Client: The target is the bacterial ribosomal silencing factor RsfS: MRENLAEAIQTNQAATEICSSILNSCKDAKGQDLKLLSISEISDVADYFVIVSGRSDRQVQGIANRILEDLAIRGIKPFSLEGLEKGHWVLMDFGDIVVHVFYEPQREYYDLEGLWAKAPRVAL

The starting antibody Fv, numbered sequentially along each chain, is: VH: EVQLVESGGGLVKPGGSLKLSCAASGFTISRHYMSWVRQTPEKRLEWVAMIFAFVNVSYYPDSVKGRFTISRDNAKNTLYLQMSSLRSEDTAMYYCARDEPTAGFAYWGQGTLVTVSS VL: DIQMTQSPASQSASLGESVTITCLASQTIDFLLAWYQQKPGKSPQLLIYAASSLYDGVPSRFSGSGSGTKFSFKISSLQAEDFVSYYCQQSGSSPLTFGGGTKLEIK

Computed backbone of the complex, before any changes:
Amino acid sequence: MRENLAEAIQTNQAATEICSSILNSCKDAKGQDLKLLSISEISDVADYFVIVSGRSDRQVQGIANRILEDLAIRGIKPFSLEGLEKGHWVLMDFGDIVVHVFYEPQREYYDLEGLWAKAPRVAL
Amino acid sequence: EVQLVESGGGLVKPGGSLKLSCAASGFTISRHYMSWVRQTPEKRLEWVAMIFAFVNVSYYPDSVKGRFTISRDNAKNTLYLQMSSLRSEDTAMYYCARDEPTAGFAYWGQGTLVTVSS
Amino acid sequence: DIQMTQSPASQSASLGESVTITCLASQTIDFLLAWYQQKPGKSPQLLIYAASSLYDGVPSRFSGSGSGTKFSFKISSLQAEDFVSYYCQQSGSSPLTFGGGTKLEIK
Repeated sequence: MRENLAEAIQTNQAATEICSSILNSCKDAKGQDLKLLSISEISDVADYFVIVSGRSDRQVQGIANRILEDLAIRGIKPFSLEGLEKGHWVLMDFGDIVVHVFYEPQREYYDLEGLWAKAPRVAL
Repeated sequence: EVQLVESGGGLVKPGGSLKLSCAASGFTISRHYMSWVRQTPEKRLEWVAMIFAFVNVSYYPDSVKGRFTISRDNAKNTLYLQMSSLRSEDTAMYYCARDEPTAGFAYWGQGTLVTVSS
Repeated sequence: DIQMTQSPASQSASLGESVTITCLASQTIDFLLAWYQQKPGKSPQLLIYAASSLYDGVPSRFSGSGSGTKFSFKISSLQAEDFVSYYCQQSGSSPLTFGGGTKLEIK
């Protein structure tokens, strides 16, 4: 138990620390309706969704850029980054953690009824 | 290069079942929102199913809900549409499409024809 | 469901002319509208997204405008390859819905 605790803590803490950094970036950029979902039980390929809205294309870009800047200090870059230039829906794929930054009306399309019921929220 | 290739279309009688496949290459299918869109003989385009990126959550319009099931096999990088209780109005060319963070379908396959006829 | 009313259903025009196609949404969809071109025997191809943004590689003679409920798609200086079908599609609300299409024919 004790020998594997350091490895388990390091693994969980790295993902938790990345999620915490992203959540703080979203809060600092005044993101709306910020949610962290644990999706590991309904996904084979990722563990967490971070979902946040902006009220304008510029705010969406600002939220996304803040996340990129704060994680870059930690040496972390996304595997892929899509949609930043227009600020309508930014998808930031960090592998185990996926960030969706939506312009608010676009979120309604992809924030379909039932996703929230299937995935446990993680307390912010 | 992104490619989508549909297969599995054919002639089926009303009330029958059919399973369509869409083989994806050039990207990892599980990391993208994927849809099926059909085009009727009258050339109308209708969205019929979506599966979420990263999670096994799917959505359907009322016209096919309960009869159609979208799924994917991540190991084969392949999208499926299981159709049952088929009706004559389900006759269409069926396309798989990848949804982009542009609010549109930027990549489509060539389609596979489904004909539901007595 | 949001109904998309696309007009005209067909349009004749000559090479070098300009044409405009209109889509009306039954409810506001903000700017969440795409335009597609479809050549005979081919799948649809994205031309314009977010009402007015050109997709990569699309010629600048294609343009889109509008927001809310009324949207326009314009082709300036028609080329021979442009005489095909066009569709609008909204993504402001589920289910996704398409306009009825416009077939553009050479005079």

Consultant: Every structure and outcome here comes from computational prediction, with nothing measured in an assay.

Client: VL Phe31 in CDR-L1 rests against target His88 and Tyr103, while VL Ser94 in CDR-L3 grazes target Tyr109 and Leu112. Does VL Phe31Asp + VL Ser94Arg improve binding?

Consultant: Yes, predicted binding improves, and this candidate becomes the template. VL Asp31 hydrogen-bonds to target His88 and Gln106, and VL Arg94 forms a salt bridge with target Asp111. Both find polar partners, so either could be responsible.

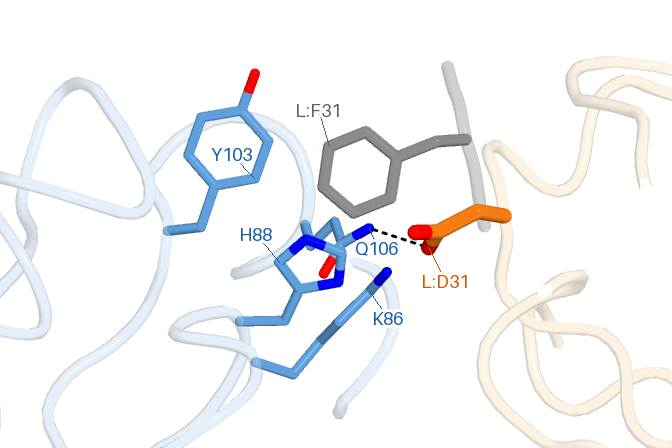
VL Phe31Asp, with the old side chain gray, the new one orange, and target Lys86, His88, Tyr103 and Gln106 blue. Here and below, any dashes link polar atoms that lie close in one sampled model; the text counts only contacts that most of the models share.

Client: VH Asn56 in CDR-H2 makes a backbone-to-backbone hydrogen bond with target Ile42, and VL Thr28 in CDR-L1 skims target Tyr109. Does VH Asn56Val + VL Thr28Leu make the binder stickier?

Consultant: No, it is predicted to be about equally sticky, so the template stays. VH Val56 keeps the backbone bond and meets target Asp44, while VL Leu28 remains peripheral. That bond probably needs no particular side chain.

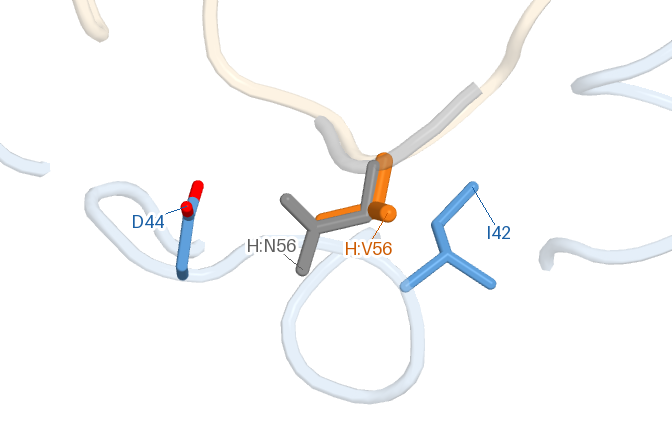
VH Asn56Val beside target Ile42 and Asp44.

Client: VH Phe54 in CDR-H2 nestles against target Val45, Phe49, Leu91, Asp93 and Val98, its backbone bonded to target Ser43. Can you tell me whether VH Phe54Val improves affinity?

Consultant: No, predicted affinity drops. Valine keeps the backbone bond but no longer reaches target Leu91 or Asp93. It seems too small to fill this largely hydrophobic pocket.

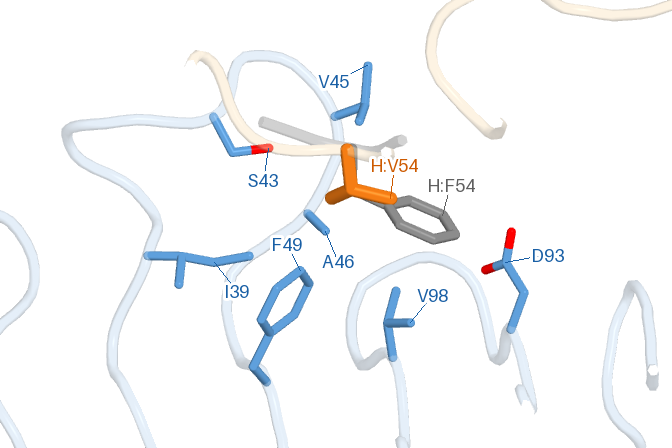
VH Phe54Val among target Ser43, Val45, Phe49, Asp93 and Val98.

Client: VH Phe54 occupies that pocket, and VL Leu32 in CDR-L1 leans on target Tyr109 and Tyr110. Does VH Phe54Tyr + VL Leu32Asp confer improved recognition?

Consultant: No, modelled recognition worsens sharply. VH Tyr54 keeps the pocket contacts and adds a hydrogen bond to target Asp93, but VL Asp32 loses the tyrosines and only brushes target Gln106. The lost packing could be costly, as could burying a hydroxyl; this candidate cannot separate them.

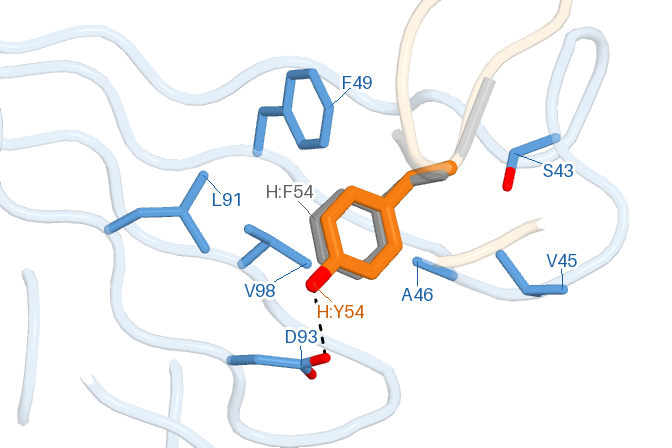
VH Phe54Tyr among target Val45, Phe49, Leu91, Asp93 and Val98.

Client: Again starting from VH Phe54 in its pocket, is binding up, down or flat after VH Phe54Trp?

Consultant: Down, in the prediction. Tryptophan reaches target His100 and hydrogen-bonds to target Asp93, but elsewhere VH Ser30, VH Pro101 and VL Leu32 lose packing. The bulkier ring may shift the antibody's seating.

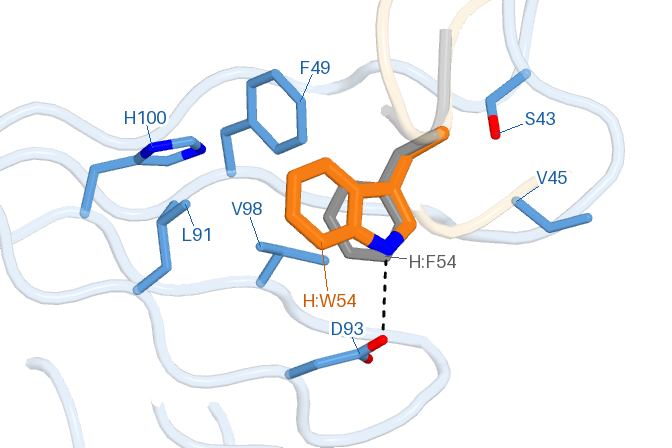
VH Phe54Trp among target Phe49, Leu91, Asp93, Val98 and His100.

Client: VH Asn56 holds target Ile42 through its backbone. How would VH Asn56Asp change engagement?

Consultant: It leaves predicted engagement essentially unchanged, and the template stands. The backbone bond survives, as with valine, again suggesting that the side chain matters little.

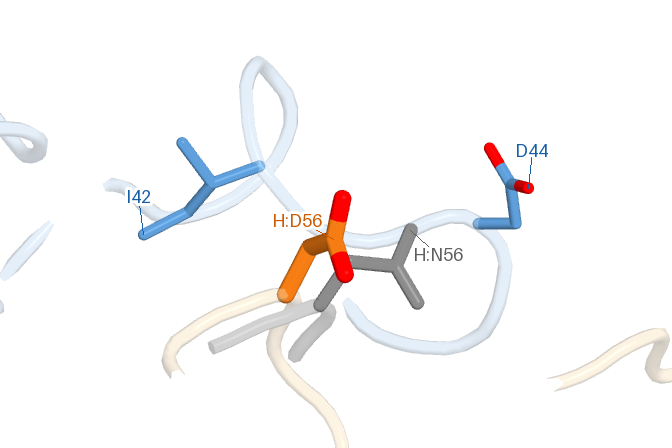
VH Asn56Asp near target Ile42 and Asp44.

Client: VH Tyr33 in CDR-H1 lies against target Trp89, and VH Val55 in CDR-H2 against target Ile39, Ile42, Phe49 and Leu115. Does VH Tyr33Phe + VH Val55Arg improve binding?

Consultant: No, predicted binding is far worse, with no reliable placement of the antibody from which to read contacts. A long, charged arginine among hydrophobic residues is the likelier culprit, though this pair alone cannot establish that.

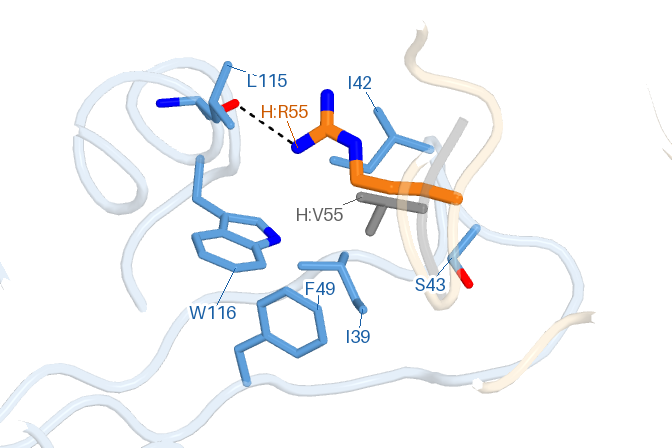
VH Val55Arg with target Ile39, Ile42, Phe49 and Leu115.

Client: VH Tyr33 touches target Trp89, and VH Val57 in CDR-H2 just reaches target Leu115 and Lys118. Is the binder stickier with VH Tyr33Phe + VH Val57Ile?

Consultant: No, it is expected to be about as sticky, so neither edit is kept. VH Phe33 still meets target Trp89, and VH Ile57 settles against target Leu115 and Lys118 without evident benefit. The hydroxyl looks dispensable, which strengthens the case against VH Arg55.

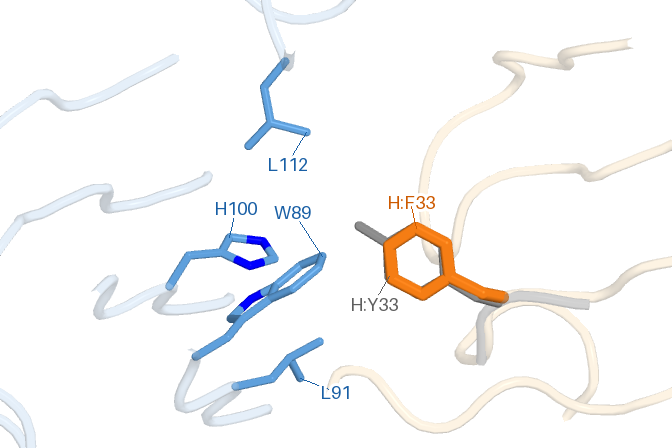
VH Tyr33Phe with target Trp89, Leu91, His100 and Leu112.

Client: From those same contacts at VH Tyr33 and VH Val57, does VH Tyr33Phe + VH Val57Gly raise affinity?

Consultant: Yes, computed affinity improves, and this becomes the template. VH Phe33 stays on target Trp89, VH Gly57 hardly touches target Leu115, and VL Arg94 gains hydrogen bonds to the backbone of target Tyr110 and Asp111. Only glycine distinguishes this from the previous candidate. Its own contacts don't explain the gain, but its flexibility may let the loop settle differently.

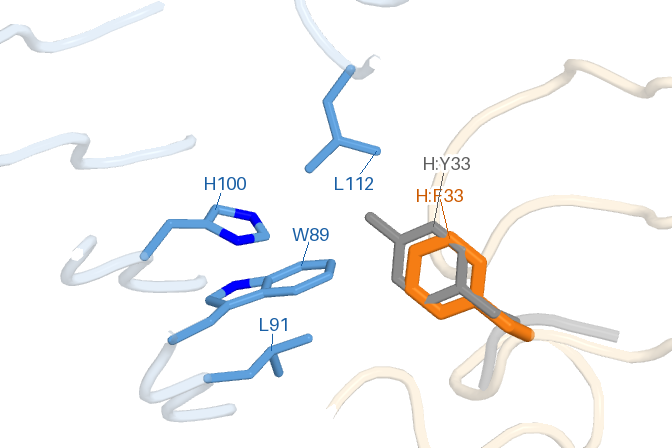
VH Tyr33Phe beside target Trp89, Leu91, His100 and Leu112.

Client: In this template, VL Leu32 rests on target Tyr109. Does VL Leu32Phe give better recognition?

Consultant: Yes, predicted recognition improves, and the edit joins the template. Phenylalanine spreads across target Gln106, Tyr109 and Tyr110. A broad aromatic ring probably covers this tyrosine-rich helical surface better than leucine does.

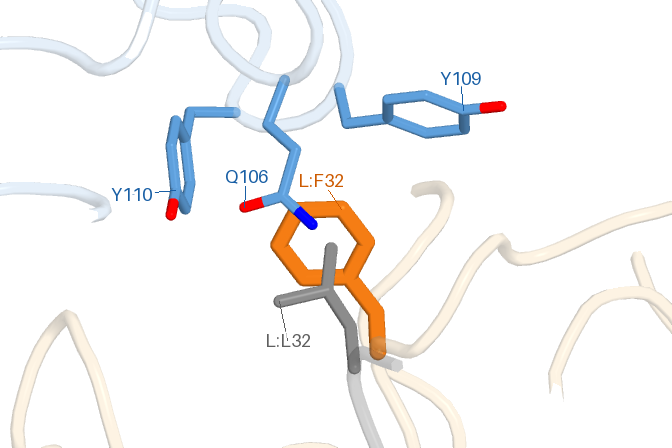
VL Leu32Phe with target Gln106, Tyr109 and Tyr110.

Client: VL Gly92 in CDR-L3 makes only glancing contact with target Tyr109. Up, down or flat after VL Gly92Arg?

Consultant: Predicted binding goes down. Arginine lies against target Tyr109, but VL Asp30 loses that residue and its hydrogen bond to target Gln106, and VH Phe33 loses target Leu112. The added bulk may displace useful neighbors.

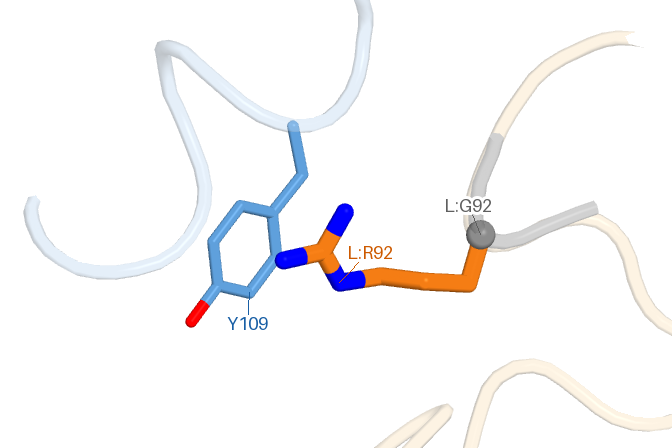
VL Gly92Arg next to target Tyr109.

Client: VL Thr28 skims target Tyr109, and VL Phe32 covers target Gln106, Tyr109 and Tyr110. What would VL Thr28Glu + VL Phe32Arg do to engagement?

Consultant: It weakens modelled engagement. VL Glu28 makes no lasting contact. VL Arg32 hydrogen-bonds to target Gln106 and keeps target Tyr109, but gives up target Tyr110, while VL Asp30 loses its hydrogen bond. Removing the ring is a plausible cause, although the glutamate may contribute.

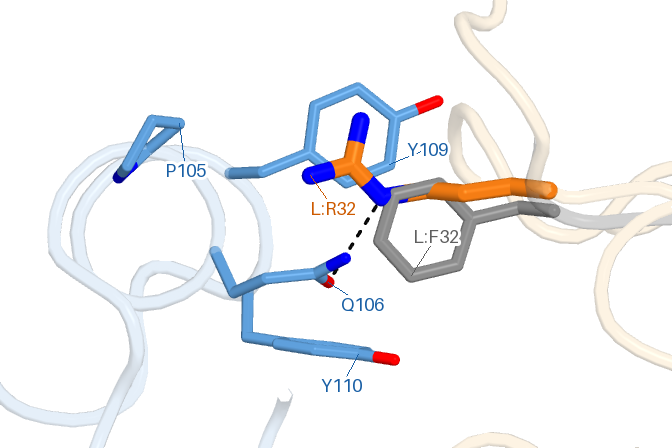
VL Phe32Arg with target Pro105, Gln106, Tyr109 and Tyr110.

Client: VH Glu100 in CDR-H3 grazes target Glu82. VL Asp30 in CDR-L1 hydrogen-bonds to target Gln106 and touches target Tyr109. Does VH Glu100Asp + VL Asp30Pro improve binding?

Consultant: No, it makes predicted binding worse. VH Asp100 puts its negative charge close to target Glu82. VL Pro30 still touches target Gln106 and Tyr109, but neither it nor VL Asp31 hydrogen-bonds to the glutamine. Repulsion, lost bonds or both could explain the decline.

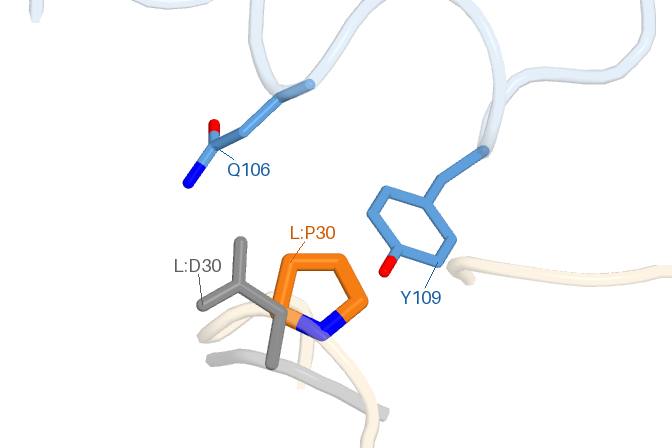
VL Asp30Pro beside target Gln106 and Tyr109.

Client: VH Phe54 now contacts target Phe49, Leu91, Asp93 and Val98, with its backbone still bonded to target Ser43. Does VH Phe54Asn make the binder stickier?

Consultant: No, it is predicted to be far less sticky, and no dependable binding arrangement emerges. A small polar amide presumably leaves the hydrophobic pocket underfilled and is costly to bury.

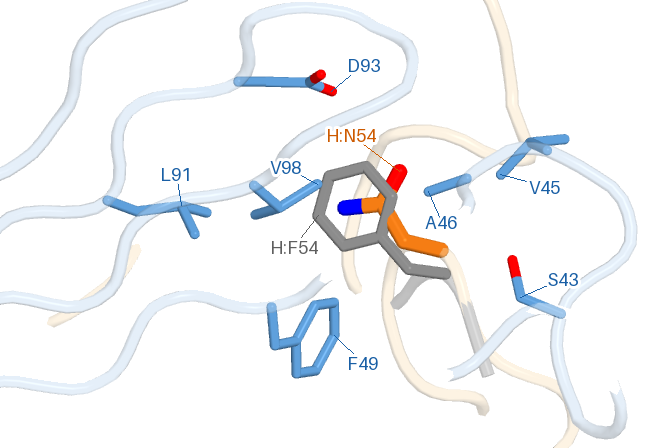
VH Phe54Asn with target Ser43, Phe49, Leu91, Asp93 and Val98.

Client: VL Ser53 in CDR-L2 hydrogen-bonds to target Lys86. Would VL Ser53Val improve affinity?

Consultant: No, computed affinity is steady, and the template is retained. Valine loses the bond and only brushes the lysine, suggesting that this loop contact contributes little.

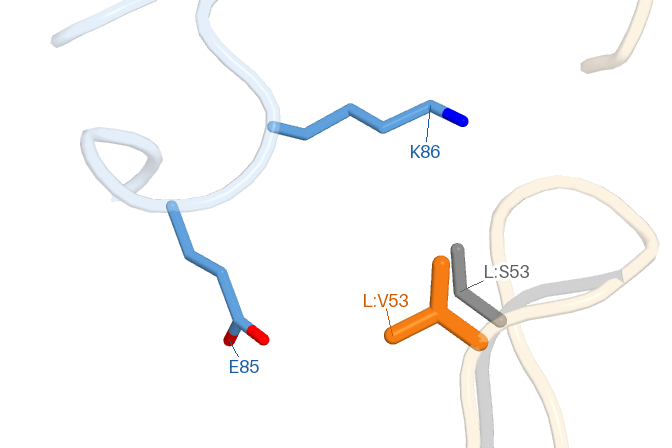
VL Ser53Val near target Glu85 and Lys86.

Client: VH Phe33 sits against target Trp89 and Leu112. Does VH Phe33His confer improved recognition?

Consultant: No, predicted recognition is much worse. Histidine keeps target Trp89 but loses target Leu112. VL Asp30 also loses its hydrogen bond to target Gln106, and VL Arg94 its bonds to the target backbone. A smaller, more polar ring seems to suit this hydrophobic spot poorly, unsettling the wider interface.

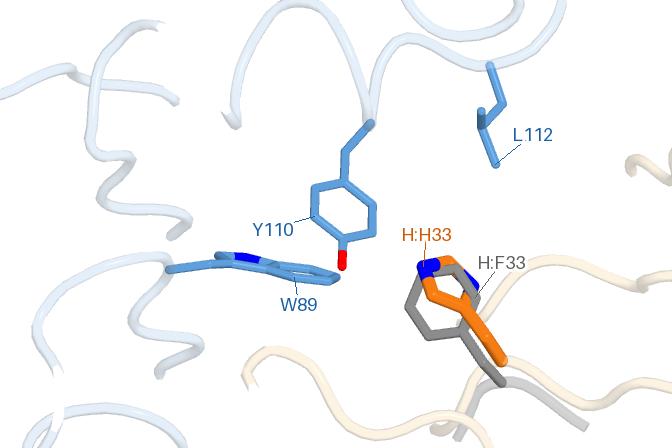
VH Phe33His with target Trp89, Tyr110 and Leu112.

Client: Which design comes out best overall?

Consultant: The template carrying VH Tyr33Phe + VH Val57Gly + VL Phe31Asp + VL Leu32Phe + VL Ser94Arg. It is predicted to bind far better than the starting antibody, with a confidently modelled interface.

Its sequence is: VH: EVQLVESGGGLVKPGGSLKLSCAASGFTISRHFMSWVRQTPEKRLEWVAMIFAFVNGSYYPDSVKGRFTISRDNAKNTLYLQMSSLRSEDTAMYYCARDEPTAGFAYWGQGTLVTVSS VL: DIQMTQSPASQSASLGESVTITCLASQTIDDFLAWYQQKPGKSPQLLIYAASSLYDGVPSRFSGSGSGTKFSFKISSLQAEDFVSYYCQQSGSRPLTFGGGTKLEIK

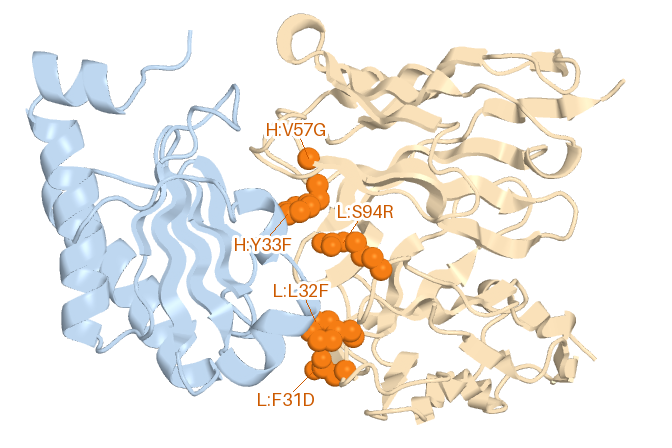
The whole final complex, with the target pale blue, the binder pale orange and side chains that differ from the start as orange spheres.

Client: What does this target want from a binder?

Consultant: The predictions favor well-fitted aromatic rings: VH Phe54 in the pocket of target Phe49, Leu91 and Val98, VH Phe33 against target Trp89 and Leu112, and VL Phe32 across target Gln106, Tyr109 and Tyr110. Beside the pocket, VH Val55 supplies a compact hydrophobic contact.

Around these, they favor complementary polar groups, with VL Asp30 and VL Asp31 bonding to target Gln106 and VL Arg94 pairing with target Asp111, though none is tested singly. Glycine is favored at VH 57, in the company of VH Phe33, and over arginine at VL 92. VH 56 and VL 53 appear tolerant.

They argue against smaller, bulkier or more polar replacements for VH Phe54, against histidine at VH 33 and, less certainly because those edits come paired, against charge at VH 55 or VL 32. An added contact offers little predicted benefit when it costs the packing and hydrogen bonds around it.